The target is dUTP diphosphatase from Eubacteriales, possibly a single domain of it: MAGEQRIRDVYIQYDKNGETPKYETPLAAGADLFAAEDMVIRPFEKVAIPLGLKFAISDNMELQIRARSGLSLRTNLKISNSIGTIDADSVSDISVILENNYNIANLPYEIANDISILDDLKNNYTEVRLSDYLEAKGHDVSSYEDEGKKAYKKLLKTYIYLDKNGNPYGTIYIKKGNRIAQMVLAKYYKANFIKTDDVSKLKSVNRGGGFGHTGF

The starting binder is a nanobody, numbered sequentially along its chain: DVQLVESGGGLVNPGGSLRLSCAASGRTNNTIFIGWFRQAPGKEREFVVAIITIAGRSDAVSLEGRFTISRDNAKNTVYLQINSLRPEDTAVYYCASLVNWRDSSGKRSKFDLYWGQGTLVTVSS

Computed backbone of the complex, before any changes:
């Protein structure tokens, strides 16, 4: 019964390196999305990674861009806009907005769980003064010091750890073709908002609780 | 170069306490990590406790509260205090240090990792 199936037509326009989203199993709710380009995501950076795709979907549908659990477990990557919503009338190129939440303060705890990090630091990283790193990236660090803020002056004299590509410890490298998110095609409804003075009067059971209690 | 020499291992009863020493010689001013790991027979090496300096801030990190670390800068020595010893604490305890060397300009650096030879702690029943 095709009309009762969970399958709907989605038209795809391919751009450079676009790959068709892939459902891994017959009952998978999400299809894997693939990076169309190599990308470097440094600690606290947000980047938009193109999929090389445009979609045309039915007027009563949306595309949701969701995180992949495996990637979320293995890395500090998060999708910046939570569940990304792609409206039915969107015809723009689609990108996944990823942020790298690596905090160097975690490094001691990482070493506690993985001794090989000491060898990795020894073999693959150098320590560079922050001011030198910023200058190499085109920043005028003299203006930062001239602002007179003691904290900025002290911070500029600290050191960071750079890998062999000149990127800070905790940088994540995405390769073209990597699975970076998943999409869910969903039907949506628009709310008609009706004011009430007391929502509990509209419910048959009022549990009076905090998070995790039943309600609408 | 840095040399690390552990001492203080031995046979102790369950519930007892033991203090291990790690004397460091050579250049230690640029130490990023100084701490302790252990390896029980048939097991992989496991983190115990360390003082770790990141971005100018030093923090002590331990496997659990029974393990504490202290440092005597005058003697270039760090100590591992083990309280409430248990039979599962039986292991060879290794001191380790990650040191960063910089040239005179301060712009070029190289990390070196050093290990001690280990000291045996045995907790008997």
């Amino acid at each position: 019964m095709a009309g009762e199936q969970r399958i709907r037509d989605v038209y795809i326009q391919y751009d450079k390196n676009g790959e068709t989203p892939k459902y891994e199993t017959p009952l998978a709710a999400g299809a894997d999305l693939f990076a169309a380009e190599d990308m470097v995501i440094r600690p606290f950076e947000k980047v938009a990674i193109p999929l090389g795709l445009k979609f045309a979907i039915s007027d009563n549908m949306e595309l949701q861009i969701r995180a992949r659990s495996g990637l979320s477990l293995r890395t500090n990557l998060k999708i910046s806009n939570s569940i990304g919503t792609i409206d039915a009338d969107s015809v723009s190129d689609i990108s996944v907005i990823l942020e790298n939440n690596y905090n160097i303060a975690n490094l001691p705890y990482e070493i506690a769980n993985d001794i090989s990090i000491l060898d990795d630091l020894k073999n693959n990283y150098t320590e560079v003064r922050l001011s030198d790193y910023l200058e190499a990236k085109g920043h005028d660090v003299s203006s930062y010091e001239d602002e007179g803020k003691k904290a900025y002056k002290k911070l500029l004299k600290t050191y960071i750890y750079l890998d062999k590509n000149g990127n800070p410890y905790g940088t994540i490298y995405i390769k073209k073709g990597n699975r970076i998110a998943q999409m869910v095609l969903a039907k949506y409804y628009k709310a008609n908002f009706i004011k009430t003075d007391d929502v509990s009067k509209l419910k048959s059971v009022n549990r009076g609780g905090g998070f995790g209690h039943t309600g609408f | 170069d840095v040399q690390l020499v552990e001492s203080g291992g031995g046979l102790v009863n369950p519930g007892g306490s033991l203090r291990l020493s790690c004397a460091a010689s050579g250049r230690t001013n640029n130490t990023i990590f100084i701490g302790w790991f252990r390896q029980a027979p048939g097991k992989e090496r496991e983190f115990v406790v360390a003082i770790i300096t990141i971005a100018g801030r030093s923090d002590a990190v331990s496997l659990e509260g029974r393990f504490t670390i202290s440092r005597d800068n005058a003697k270039n020595t760090v100590y591992l205090q083990i309280n409430s010893l248990r039979p599962e604490d039986t292991a060879v305890y290794y001191c380790a240090s990650l040191v960063n060397w910089r040239d005179s300009s301060g712009k070029r650096s190289k990390f070196d990792l050093y290990w001690g030879q280990g000291t045996l702690v045995t907790v008997s029943s």

All structures and binding effects are predictions from computer-modelled interfaces, not measurements.

Round 1 swaps F111D in CDR3, and what this produces is weaker predicted binding. The binder's Phe111 lies against target Leu121, Lys122, Tyr125, Glu127 and Tyr161, whereas the aspartate variant cannot be placed reliably. Burying a carboxylate among nonpolar groups and near target Glu127 is probably costly. The starting design remains the current lead.

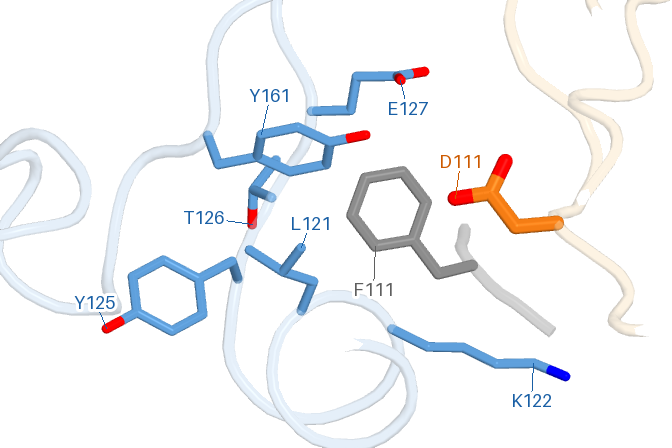
F111D is shown near target Leu121, Tyr125, Glu127 and Tyr161, with the old side chain gray, the new one orange and target residues blue. Dashes in these pictures mark polar contacts in a single prediction; only those that persist from model to model count as bonds in the text.

Round 2 combines T53R in CDR2 with K107S and S109R in CDR3, and the modelled interface is better than the current lead's. Binder Thr53 only grazes target Tyr161, while Arg53 makes a backbone hydrogen bond with it and a salt bridge to target Glu127. Binder Arg109 keeps a hydrogen bond to the Glu127 backbone and adds a salt bridge to its side chain and a hydrogen bond to target Tyr159, though it approaches the like-charged target Arg129. Position 107 stays peripheral, and binder Ile32, Asn100 and Arg102 lose some packing. Charge pairing plausibly helps, but no single swap can be credited. All three are carried forward.

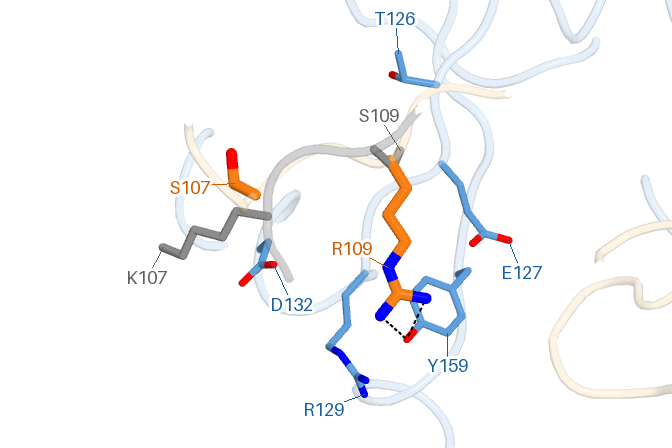
S109R and K107S are shown with target Glu127, Arg129, Asp132 and Tyr159.

Round 3 tests I54W in CDR2, after which the binder is expected to lose affinity relative to the current lead. Its Ile54 nestles against target Ile104, Leu107, Pro108 and Tyr161. Tryptophan yields no dependable model of the complex, perhaps because the indole is too bulky for this hydrophobic patch. Ile54 stays.

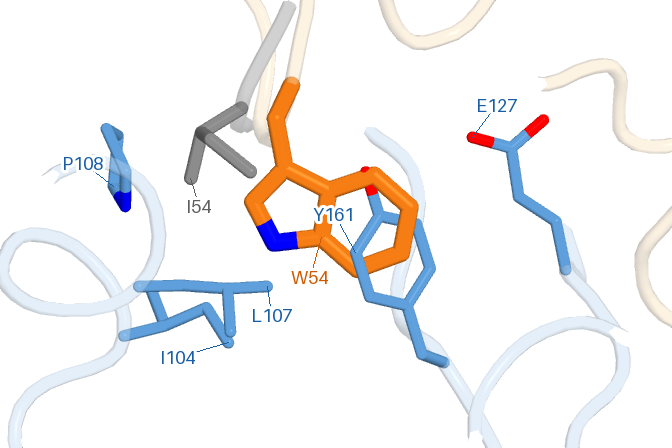
I54W, overlaid on the earlier pose, is shown with target Ile104, Leu107, Pro108 and Tyr161.

Round 4 makes the CDR3 swap N100S, which on its own is predicted to favor binding. Asparagine and serine both hydrogen-bond to target Glu127, so the contacts do not explain the gain. Ser100 joins the current lead.

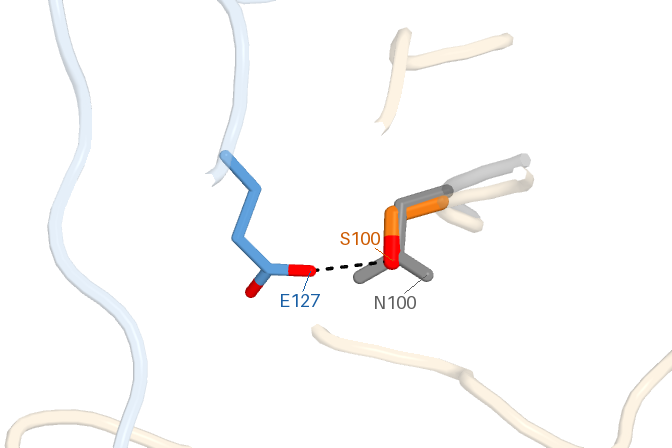
N100S is shown beside target Glu127.

Round 5 introduces L113V in CDR3, and the variant is predicted to bind far less tightly than the current lead. Binder Leu113 reaches Leu118, Asp119 and Lys122 on a target helix. The shorter valine misses Asp119, and binder Arg108 loses a hydrogen bond to target Thr126. Leucine's reach seems to matter here, and it is retained.

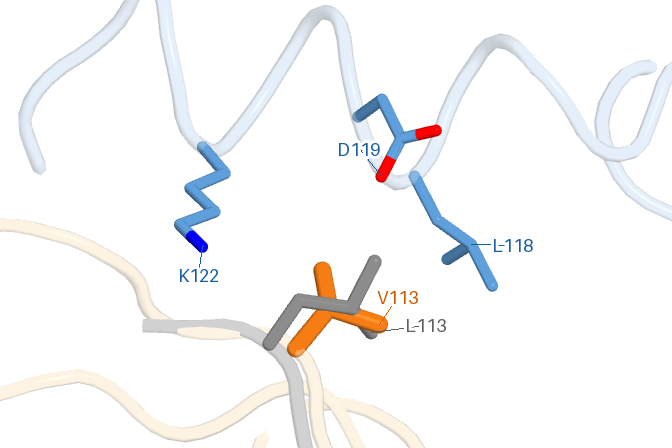
L113V is shown with target Leu118, Asp119 and Lys122.

Round 6 swaps F111L in CDR3, and the result is tighter predicted binding. Binder Leu111 keeps the ring's contacts with target Leu121 and Tyr125 but gives up Thr126, Glu127 and Tyr161. Meanwhile, binder Ile32 settles against target Tyr161 and binder Ser100 against target Glu127. A smaller hydrophobic side chain may let these neighbors fit better. Leu111 is carried forward.

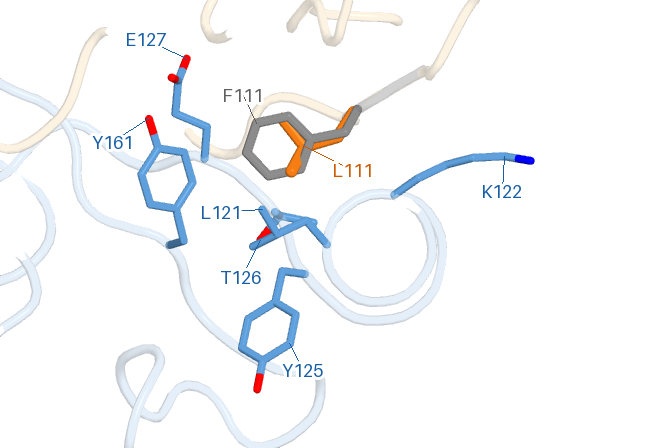
F111L is shown with target Leu121, Tyr125, Thr126, Glu127 and Tyr161.

Round 7 tries L111V, and the modelled interface is worse than the current lead's. Valine trades target Leu121 and Tyr125 for Lys122, Thr126 and Tyr161, and binder Ile54 loses touch with Tyr161. The short, β-branched side chain probably cannot fill the space beside Leu121 and Tyr125. Leucine stays.

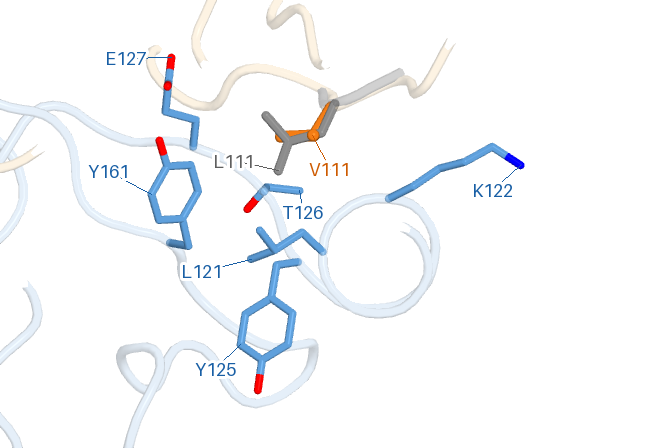
L111V is shown with target Leu121, Lys122, Tyr125, Thr126 and Tyr161.

Round 8 pairs G56M in CDR2 with L111E and L113F in CDR3, after which a large loss in affinity is predicted. Binder Gly56 only brushes target Thr158, while the two leucines pack around the target's Leu118–Tyr125 stretch. The variant has no trustworthy binding geometry. An acid at 111 recalls round 1, but added bulk at 56 or 113 could also be responsible. None is kept.

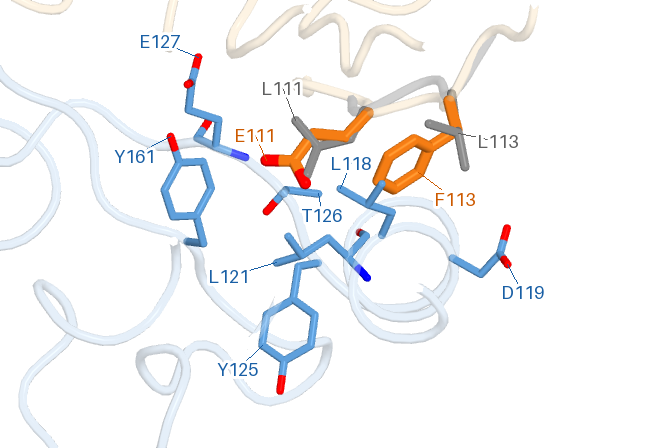
L111E and L113F, overlaid on the earlier pose, are shown with target Leu118, Asp119, Leu121 and Tyr125.

Round 9 combines I54D in CDR2 with S107R and R108V in CDR3, which together strongly disfavor binding in the model. Binder Asp54 leaves the hydrophobic patch and only skims target Ala105. Binder Arg107 finds no lasting partner, and Val108 has only faint contacts where arginine rested on target Thr126 and Val128. The binder shifts, parting its Ser100 from packing on target Glu127 and its Leu111 from target Tyr125. Lost nonpolar contact is a likely cause, though the swaps cannot be separated. The current lead stands.

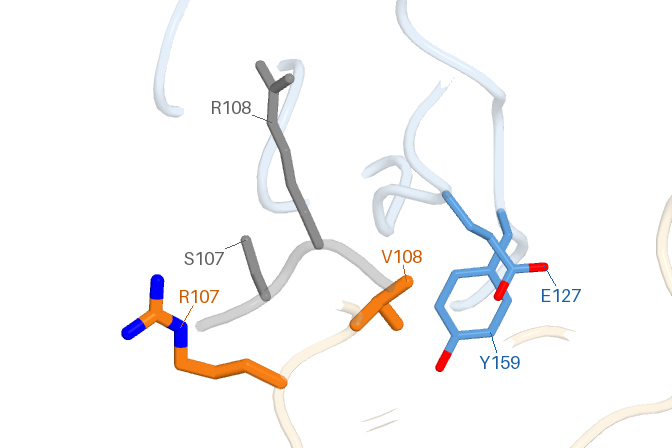
R108V and S107R are shown near target Glu127 and Tyr159, with the old binder overlaid on the new pose.

Round 10 tests I32L in CDR1, and the variant is predicted to bind about as tightly as the current lead. Both isomers contact target Tyr161. Binder Asn29 gains a hydrogen bond to target Glu127 while binder Arg53 loses its salt bridge there, and packing is gained and lost elsewhere. These changes may cancel, and Ile32 stays.

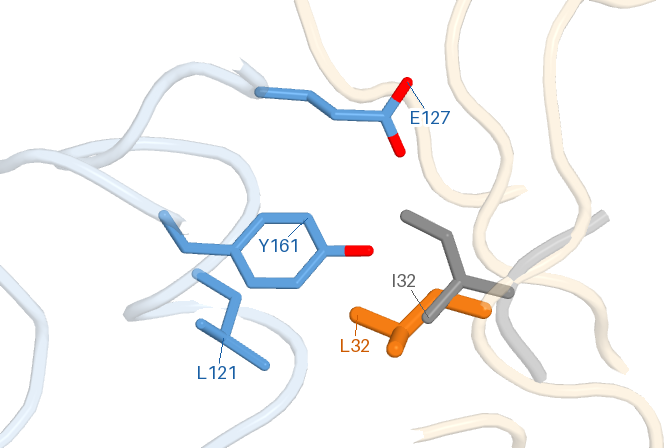
I32L is shown with target Leu121, Glu127 and Tyr161.

Round 11 swaps G106S in CDR3, and what this produces is essentially unaltered predicted binding. Neither residue engages the target consistently, so the added hydroxyl presumably has little to offer. Gly106 is kept.

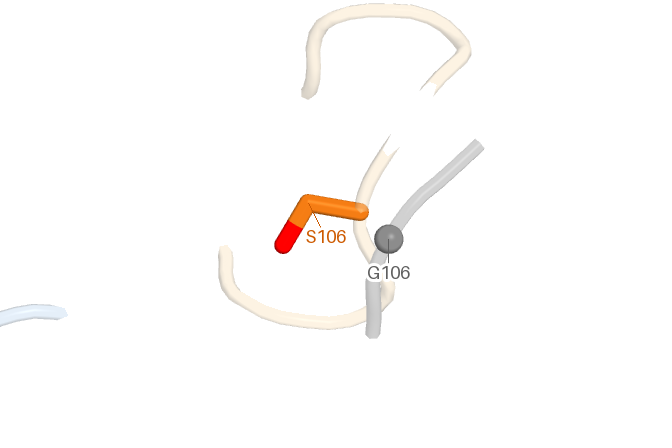
G106S is shown with no target residue close enough to draw.

Round 12 introduces F33R in CDR1, and the modelled interface is far worse than the current lead's. Binder Phe33 rests on target Ile111 and Leu118, and with arginine no convincing complex emerges. These aliphatic partners probably cannot compensate for burying a charge. Phe33 stays.

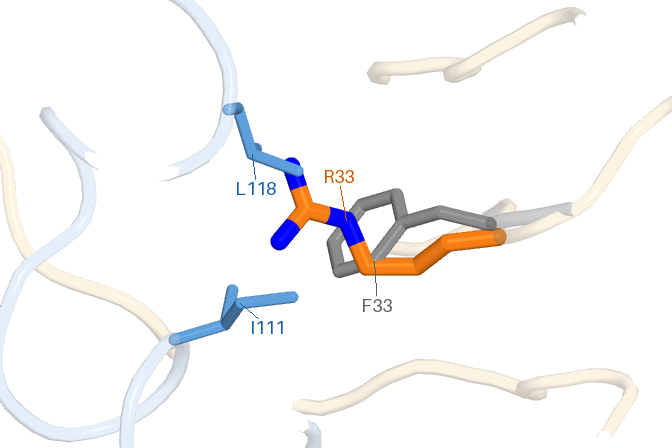
F33R, overlaid on the earlier pose, is shown with target Ile111 and Leu118.

Round 13 tries N29L in CDR1, after which predicted affinity is roughly level with the current lead's. Neither side chain holds a contact with the target, and new packing between binder Leu98 and target Leu118 brings no evident benefit. The swap is dropped.

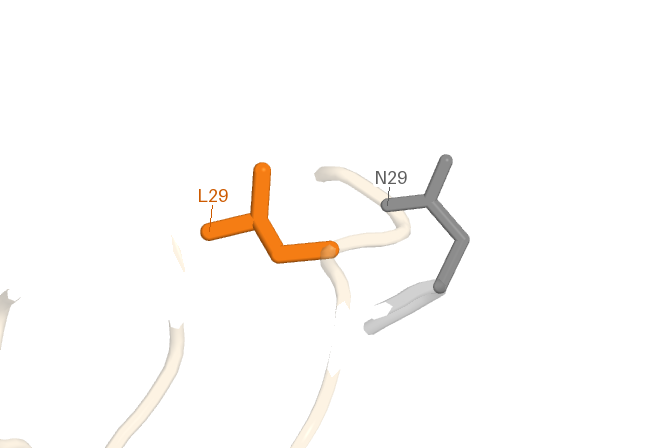
N29L is shown with no target residue in range.

Round 14 makes the CDR3 swap S107W, which on its own appears binding-neutral in the model. Serine is at the fringe of the interface, whereas tryptophan spreads over target Val128, Asp132, Tyr133 and Ala136. Binder Arg108 also gains a hydrogen bond to the backbone of target Asp163. Why these additions bring no gain is unclear, and Ser107 remains.

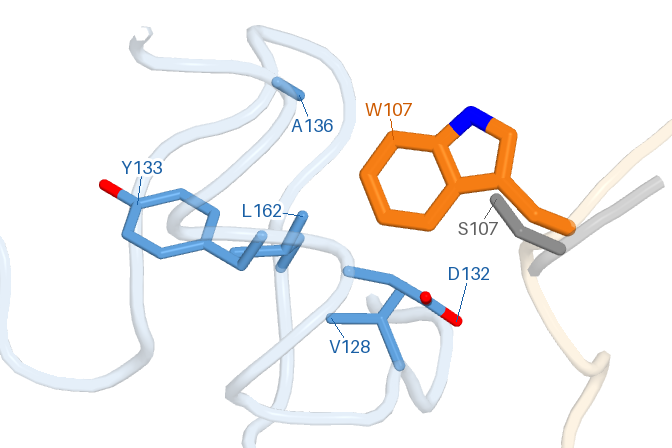
S107W is shown with target Val128, Asp132, Tyr133 and Ala136.

Round 15 tests I54G in CDR2, and the variant is predicted to bind less tightly than the current lead. Glycine forfeits the contacts with target Ile104, Leu107, Pro108 and Tyr161, although binder Leu111 now touches Tyr161. Together with the tryptophan and aspartate variants, this suggests that the patch needs a medium-sized hydrophobic group. Ile54 is retained.

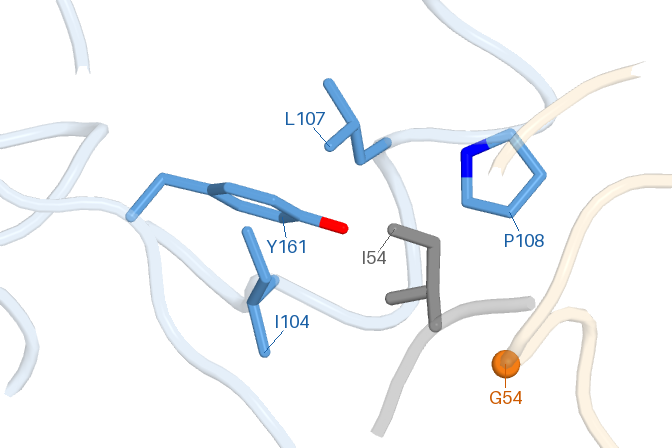
I54G is shown with target Ile104, Leu107, Pro108 and Tyr161.

Round 16 combines V99E, R102P and S105G in CDR3, and the result is little change in predicted binding. None of these positions has a persistent target contact before or after, which may explain the tolerance. Binder Arg108 gains a hydrogen bond to the target Asp163 backbone, while binder Ser100 loses packing on target Glu127. The swaps are not kept.

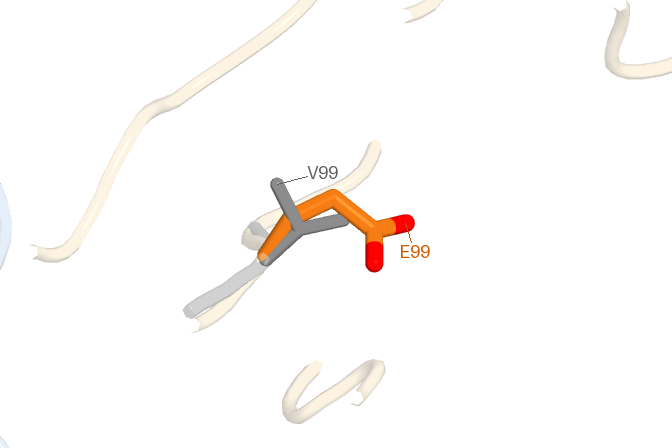
V99E is shown with no target residue near enough to draw.

The best design is the round 6 variant, carrying T53R, N100S, K107S, S109R and F111L. It is predicted to bind far better than the start, with moderate confidence in the modelled interface.

Its sequence is: DVQLVESGGGLVNPGGSLRLSCAASGRTNNTIFIGWFRQAPGKEREFVVAIIRIAGRSDAVSLEGRFTISRDNAKNTVYLQINSLRPEDTAVYYCASLVSWRDSSGSRRKLDLYWGQGTLVTVSS

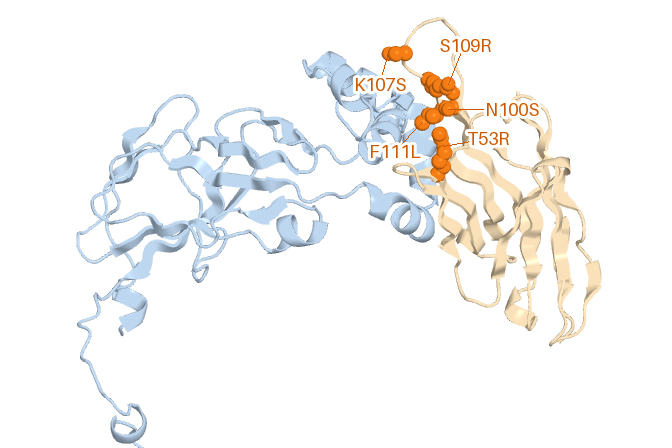
The final complex is shown with the target pale blue, the binder pale orange and the side chains that differ from the start as orange spheres.

The predictions favor a binder that covers the target's helical face with well-fitted hydrophobic side chains. Binder Phe33 sits on target Ile111 and Leu118, and binder Ile54 on the patch around target Leu107 and Pro108. Leucine suits binder position 111, against target Leu121 and Tyr125, and position 113, against target Leu118, Asp119 and Lys122. The binder's framework Phe37, Arg45, Phe47 and Val61 extend this surface but were not varied.

On the adjoining target strand, the predictions favor cationic and hydrogen-bonding partners for Glu127. Binder Arg53 supplies a salt bridge, Ser100 a hydrogen bond and Arg109 a backbone pairing, although the two arginines were only tested together. The models disfavor charge at binder positions 33 and 111, valine at 111 or 113, and either tryptophan or glycine at 54. The swaps tried at outlying binder positions 29, 99, 102, 105 and 106, and extra bulk at 107, offer no predicted advantage.